Design review of a minibinder against a YwqJ-like deaminase

The target was a YwqJ-like deaminase from Actinomycetes.

Target sequence: MSGLIPGTASSLLVQGKVFSHTNLTGDGEPNLHPAVRDFFDHLPVEDREPFLGYCAESALVSDQLWGLDAGNPGAPLTLADAAPHFAGSAMVSKKVREHGDPEHGQSTAPCSACGKLLSELGIEFIGA

Starting binder sequence: RRPRIYWAIDEGGGEIRRVDESRVERLPEANFVRLDGRRYLELELVRDGVVYLALARIPNLDR

In silico complex, binder last:
Amino acid sequence: MSGLIPGTASSLLVQGKVFSHTNLTGDGEPNLHPAVRDFFDHLPVEDREPFLGYCAESALVSDQLWGLDAGNPGAPLTLADAAPHFAGSAMVSKKVREHGDPEHGQSTAPCSACGKLLSELGIEFIGA
Amino acid sequence: RRPRIYWAIDEGGGEIRRVDESRVERLPEANFVRLDGRRYLELELVRDGVVYLALARIPNLDR
């Protein structure tokens, strides 16, 4: 539903910088980096849940990859090319809920697909 | 003593900066803070013995 609050917020510490994102709640399609999309497309069907590619975690990874591409015009990056960028990185996620909901601020884990994406890139997920 | 680093995301950059804790107002909602008139969700990242207090903007909750 348009205008709903996001359910998750995540932060990524990478290369000495911190980036944050929520899951996508708008009507548009995610601007998923081709390497992430290709990775998700090759997952087993049982791991491709509805709204795949709309997670806060995949948005953070995708944004990093687009940034790397902008610095290296040429052949598209693969996840293998990107893995060194994520060396030593860490990610955390928390639930976002409406006022008064006790789940708000609780640690949460990535979905199965995003968990596999983080593992592929060597990103340490902290908590939950 | 572990340093604390506050970071406010304002549409990009990723810059880690220190914020005087006296400028941070903790709000009744768990893990929400206000800094410079904006509400943020505070996320704690720990890496190599350093605690980072990431401040994430949450669409539809800062109004």

All structures and binding effects described here were predicted by computation, and none was measured.

The first candidate made the change Ile58Phe in the starting design, which served as the current lead until replaced. Binder loop residue Ile58 had rested against target Pro6 and Val96. Judged against the lead, the change greatly diminished predicted binding. No reliable bound arrangement emerged, perhaps because the rigid ring was too bulky for this spot.

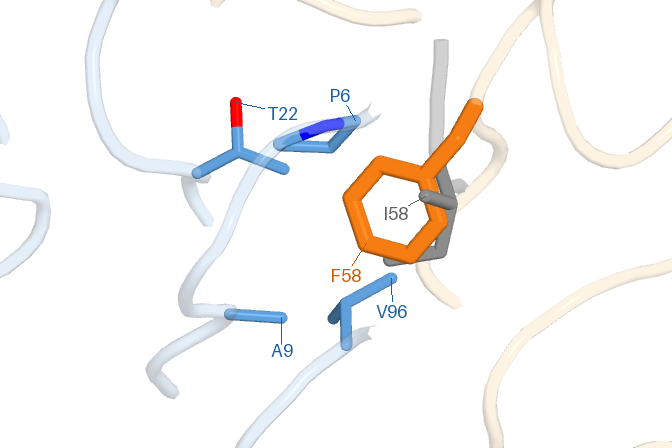
Ile58Phe near target Pro6 and Val96, with the old side chain gray, the new one orange and target residues blue. In every panel, a dashed line is a polar contact in that particular model; only those that persist from model to model count as bonds in the text.

Leu45Lys altered the binder's third strand, where leucine touched target Ser11, Ala90, Met91 and Val92. Taken alone, this variant was predicted to bind far less tightly than the current lead. It could not be placed with confidence, plausibly because burying a charge in a largely nonpolar patch is costly.

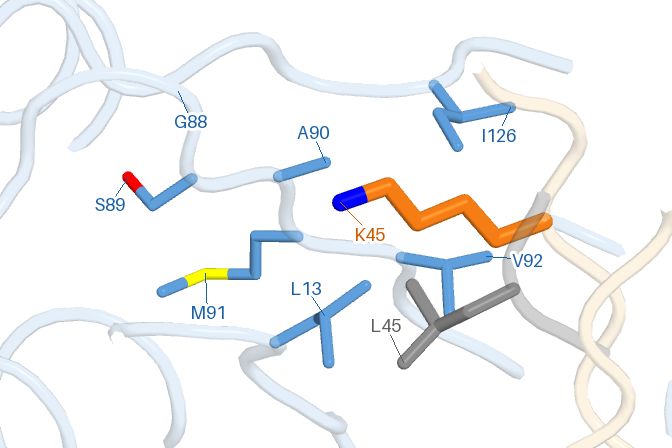
Leu45Lys beside target Ala90, Met91 and Val92.

Asn60Thr replaced a binder loop residue that hydrogen-bonded to the backbone of target Gly3 and Leu4. With this change, the modelled complex appeared less stable than the lead's. Threonine only grazed target Leu4 and Pro6, probably lacking the amide's reach, and binder Ala30 lost its backbone hydrogen bond to target His104.

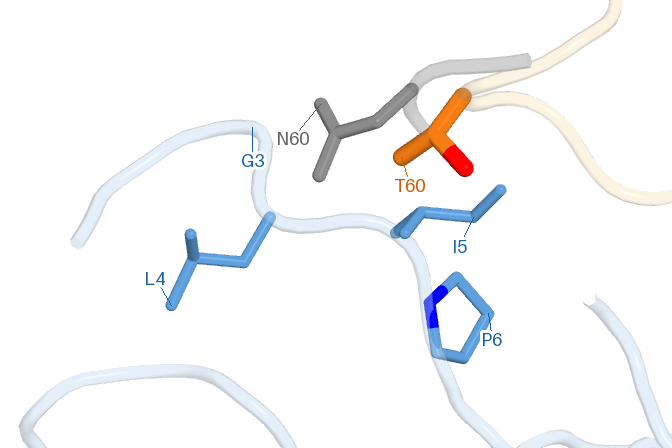
Asn60Thr beside target Gly3, Leu4 and Pro6.

Ile9Met changed a residue in the binder's first strand that lay against target Phe19 and Ser20. Compared with the current lead, it diminished predicted binding. The binder's placement became uncertain; flexible methionine may have supported the strand less well than branched isoleucine.

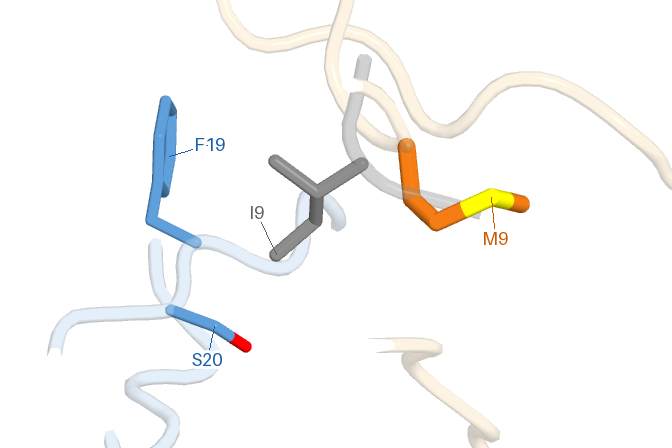
Ile9Met beside target Phe19 and Ser20.

The next candidate combined Phe32Tyr and Leu41Phe, in the binder's second and third strands. Phe32 had contacted target His104, while Leu41 only brushed target Ala9, Lys94, Val96 and His104. This variant was predicted to bind more tightly and became the current lead. Tyr32 kept the histidine contact, and Phe41 settled against the residues leucine had brushed. Binder Leu43 gained target Ala9, binder Leu45 exchanged target Ser11 and Met91 for Leu13 and Ile126, and binder Asn31 lost a hydrogen bond to target Lys94. Fuller packing could explain the gain, but neither change was tried alone.

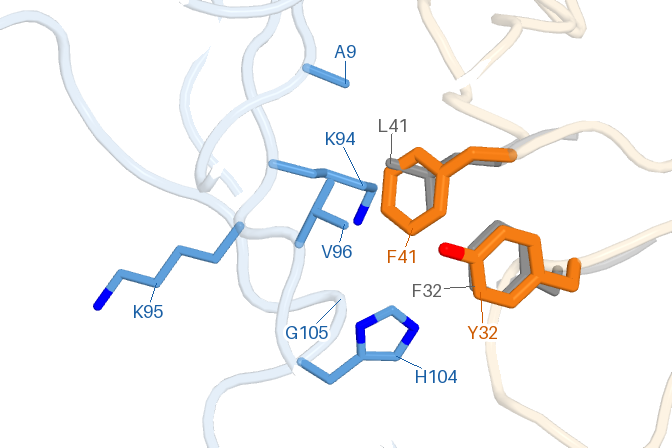
Leu41Phe and Phe32Tyr near target Ala9, Lys94, Val96 and His104.

Gly14Asp and Pro59His came together in the binder's loops. Gly14 had shared a backbone hydrogen bond with target Val18, and Pro59 had leaned on target Pro6 and Thr22. Carrying both, the modelled complex appeared less stable than the lead's. Asp14 merely skimmed target Lys17, and His59 made no lasting contact. Binder Ile58 also lost target Val96, and binder Asn60 its bond to target Leu4. Either change could have disturbed a loop's shape.

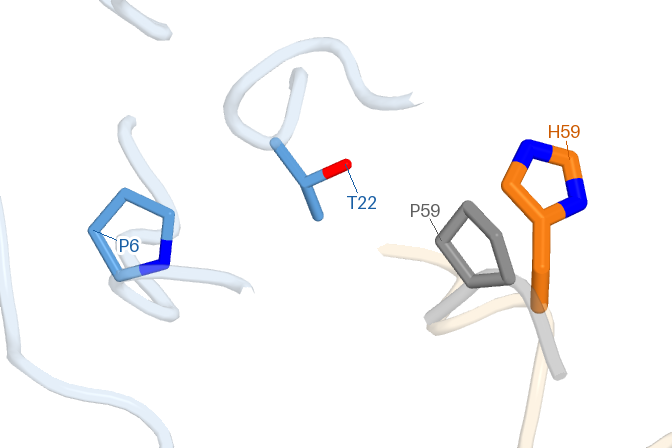
Pro59His beside target Pro6 and Thr22.

Trp7Leu replaced a residue in the binder's first strand that had no persistent target contact. Judged against the current lead, it reduced predicted binding. Leucine made no lasting contact either, while binder Ala8 gained target Val18 and binder Leu45 traded target Ile126 for Met91. These shifts did not clearly explain the loss.

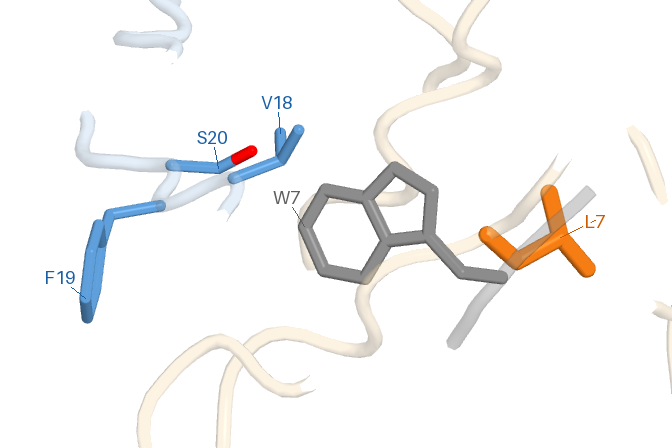
Trp7Leu near target Val18, Phe19 and Ser20.

Asn31Tyr changed a binder loop residue that lightly touched target Lys94 and Gly105. On its own, the variant was predicted to bind about as tightly as the current lead, and it was not kept. Tyrosine lay against target His104 and Gly105, but the added contact brought no evident benefit.

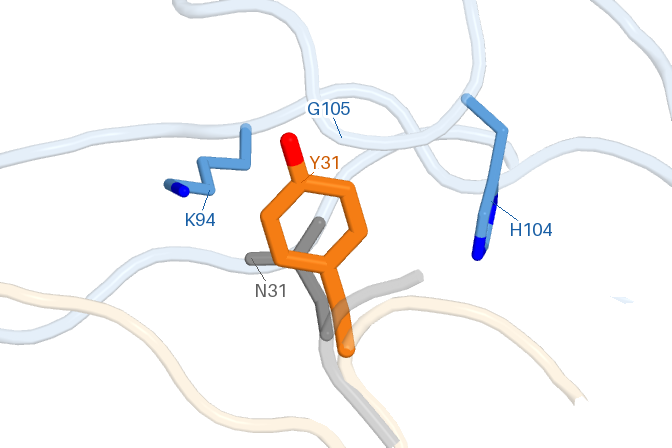
Asn31Tyr near target Lys94, His104 and Gly105.

Tyr52Gln altered the binder's fourth strand, where tyrosine met target Leu13. The modelled complex appeared far less stable than the lead's. Glutamine touched target Leu13 and Val18, but binder Gly14 lost its bond to Val18. Binder Ile16 moved from target Lys17 and Val18 to Phe19, and binder Ile9 gained target Phe19 and Ser20. An aromatic ring probably covered this nonpolar surface better than an amide.

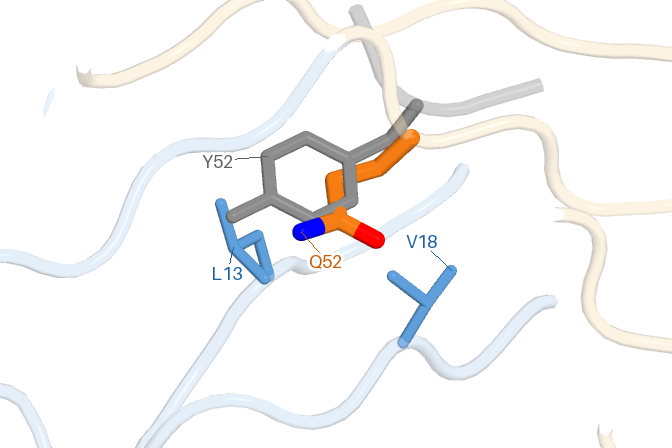
Tyr52Gln beside target Leu13 and Val18.

Ile16Pro replaced a binder loop residue that sat against target Lys17 and Val18. It greatly improved predicted binding over the current lead and was carried forward. Proline met target Val18 and Phe19, binder Trp7 reached target Lys17, and binder Ile9 engaged target Phe19 and Ser20, although binder Gly14 lost its backbone bond. Proline may have held the loop in a shape suited to this target strand.

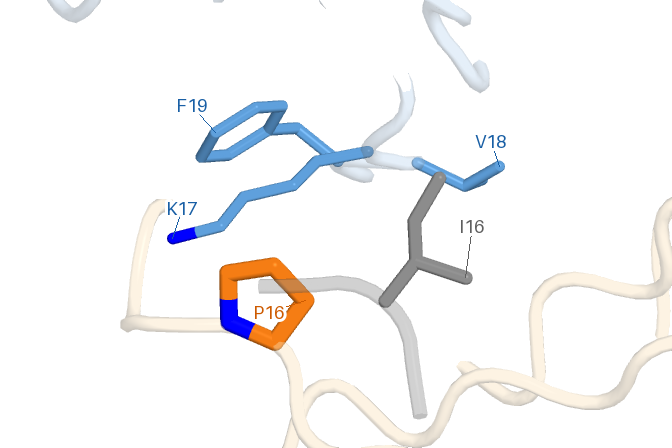
Ile16Pro near target Lys17, Val18 and Phe19, with the old binder laid onto the new pose.

Glu44Met, in the binder's third strand, was paired with Asn60His. Glu44 had grazed target Val92 and Lys94, while Asn60 contacted target Gly3 and Leu4 and hydrogen-bonded to the latter's backbone. The variant was predicted to bind far less tightly than the current lead. Met44 only brushed target Val92, and His60 shifted to target Ile5. Binder Leu61 lost Ile5, and binder Pro59 lost target Thr22. The missing hydrogen bond may have mattered, though the changes were not separated.

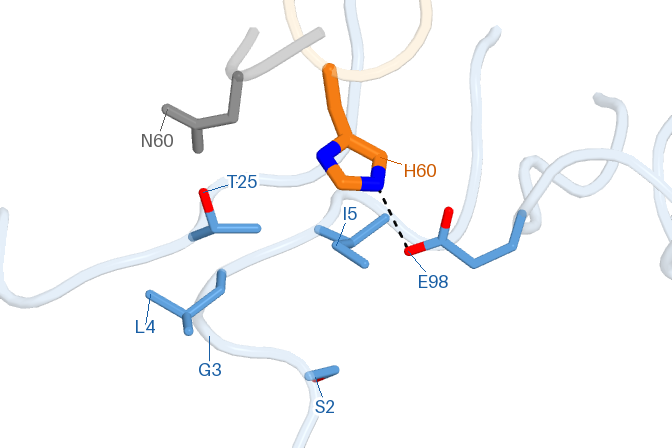
Asn60His near target Gly3, Leu4 and Ile5.

Pro16Arg replaced the binder proline lying against target Val18 and Phe19. With it, the modelled complex appeared much less stable than the lead's. Arginine found no steady partner, binder Glu15 lost a salt bridge to target Lys17, and binder Leu43 and Pro59 lost target Val92 and Thr22, respectively. The site seemed to prefer a compact nonpolar residue.

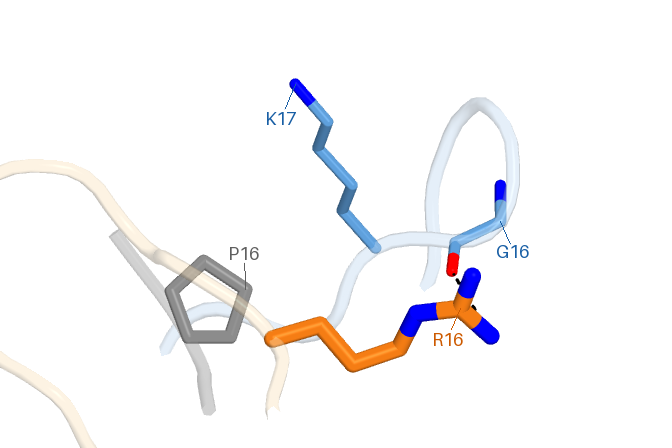
Pro16Arg near target Gly16 and Lys17, with the old binder laid onto the new pose.

Phe41Val and Leu45His both altered the binder's third strand. Phe41 had contacted target Ala9, Lys94, Val96 and His104, and Leu45 target Leu13, Ala90, Met91, Val92 and Ile126. Against the current lead, the pair sharply diminished predicted binding. No dependable complex emerged. Valine may have left a gap, or histidine may have been too polar.

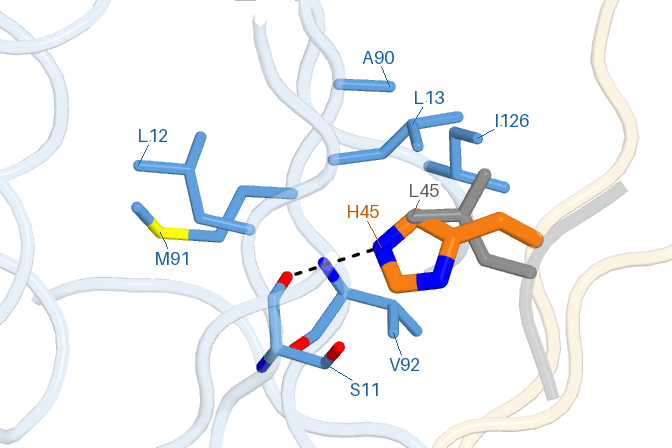
Leu45His among target Leu13, Ala90, Val92 and Ile126.

Leu45Ala shortened the binder leucine in that same target patch. Taken alone, the variant was expected to bind far less tightly than the current lead. Alanine scarcely reached target Val92 and Ile126, and binder Pro59 lost target Thr22. Together with the lysine result, this suggested a need for nonpolar bulk.

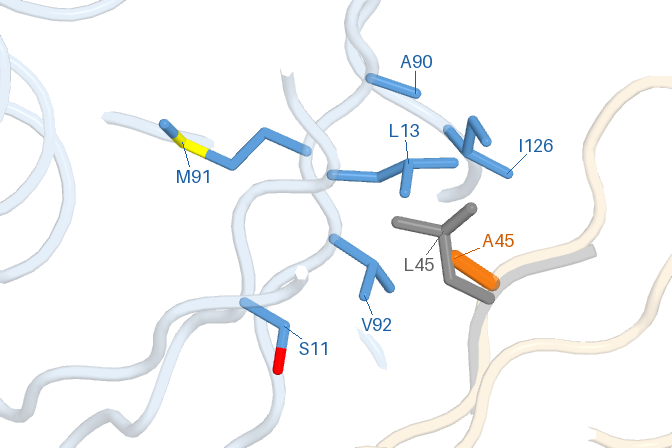
Leu45Ala among target Leu13, Val92 and Ile126.

Phe41Trp enlarged the binder ring facing target Ala9, Lys94, Val96 and His104. The modelled complex appeared far less stable than the lead's. Tryptophan added target Gly105 and a hydrogen bond to His104 but lost Lys94, while binder Leu43 and Pro59 lost target Val92 and Thr22. The larger ring may have nudged the binder out of position.

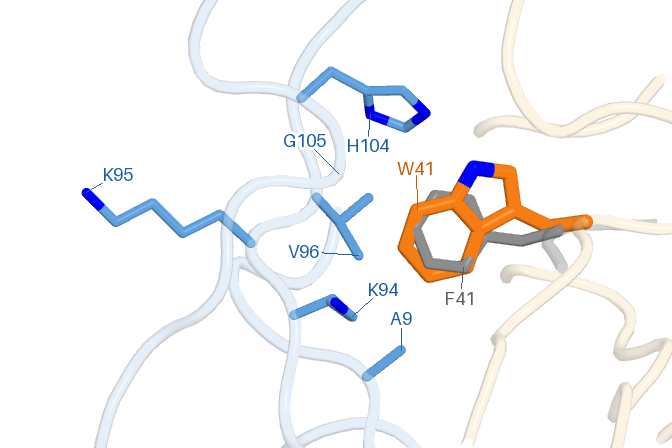
Phe41Trp among target Ala9, Lys94, Val96 and His104.

Ala54Leu, in the binder's fourth strand, was combined with Asn60Thr. Ala54 had skimmed target Ser11, Val18 and Ser20, and Asn60 had held target Gly3 and Leu4. Judged against the current lead, the pair greatly diminished predicted binding. The binder had no reliable placement. Threonine had already been unfavorable in an earlier lead, and leucine may have added crowding.

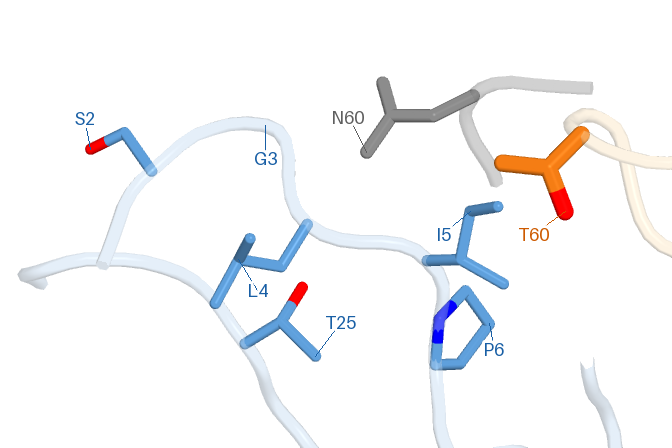
Asn60Thr near target Gly3, Leu4 and Ile5.

Asn31His changed the binder loop residue that now brushed target Lys94, His104 and Gly105. On its own, the variant was predicted to bind more tightly and became the current lead. Histidine settled against target His104 and Gly105, while binder Leu43 lost target Val92. Tyrosine had reached the same residues without benefit in an earlier lead, so contacts alone did not explain the gain.

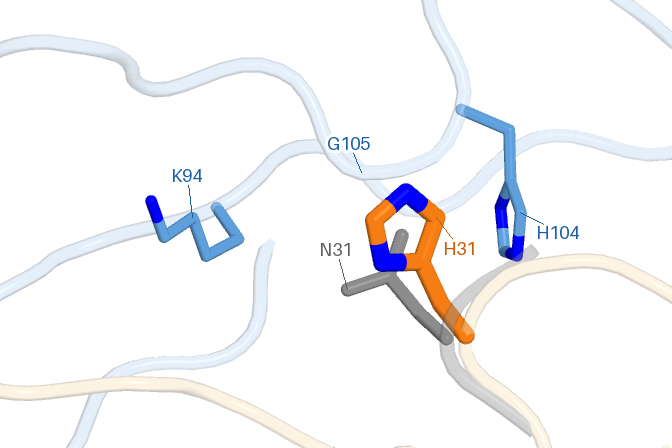
Asn31His near target Lys94, His104 and Gly105.

The best design overall carried Ile16Pro, Asn31His, Phe32Tyr and Leu41Phe, and was predicted to bind far better than the start.

Final binder sequence: RRPRIYWAIDEGGGEPRRVDESRVERLPEAHYVRLDGRRYFELELVRDGVVYLALARIPNLDR

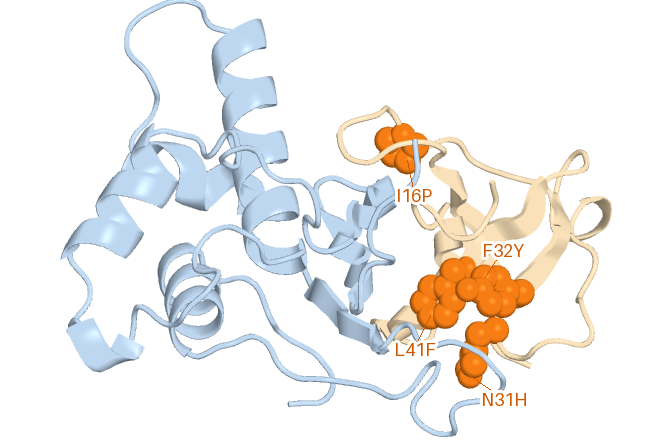
The whole final complex, with the target pale blue, the binder pale orange and side chains that differ from the start as orange spheres.

The predictions favored a binder with closely fitted hydrophobic side chains: Phe41 against target Ala9, Val96 and His104, Leu45 against target Leu13, Val92 and Ile126, Tyr52 over target Leu13, and Ile58 against target Pro6 and Val96. Around these, they favored branched Ile9 and rigid Pro16 along the target strand from Lys17 to Ser20, His31 beside target His104, and the Asn60 amide bonded to the backbone of target Leu4. Binder Trp7 was preferred over leucine. Binder Leu43 and Arg47, the latter in a salt bridge with target Glu124, also lay in the interface but were never varied. The predictions argued against charge or lost bulk at binder position 45, larger side chains at 41 and 58, glutamine at 52, arginine at 16, and giving up the asparagine at 60.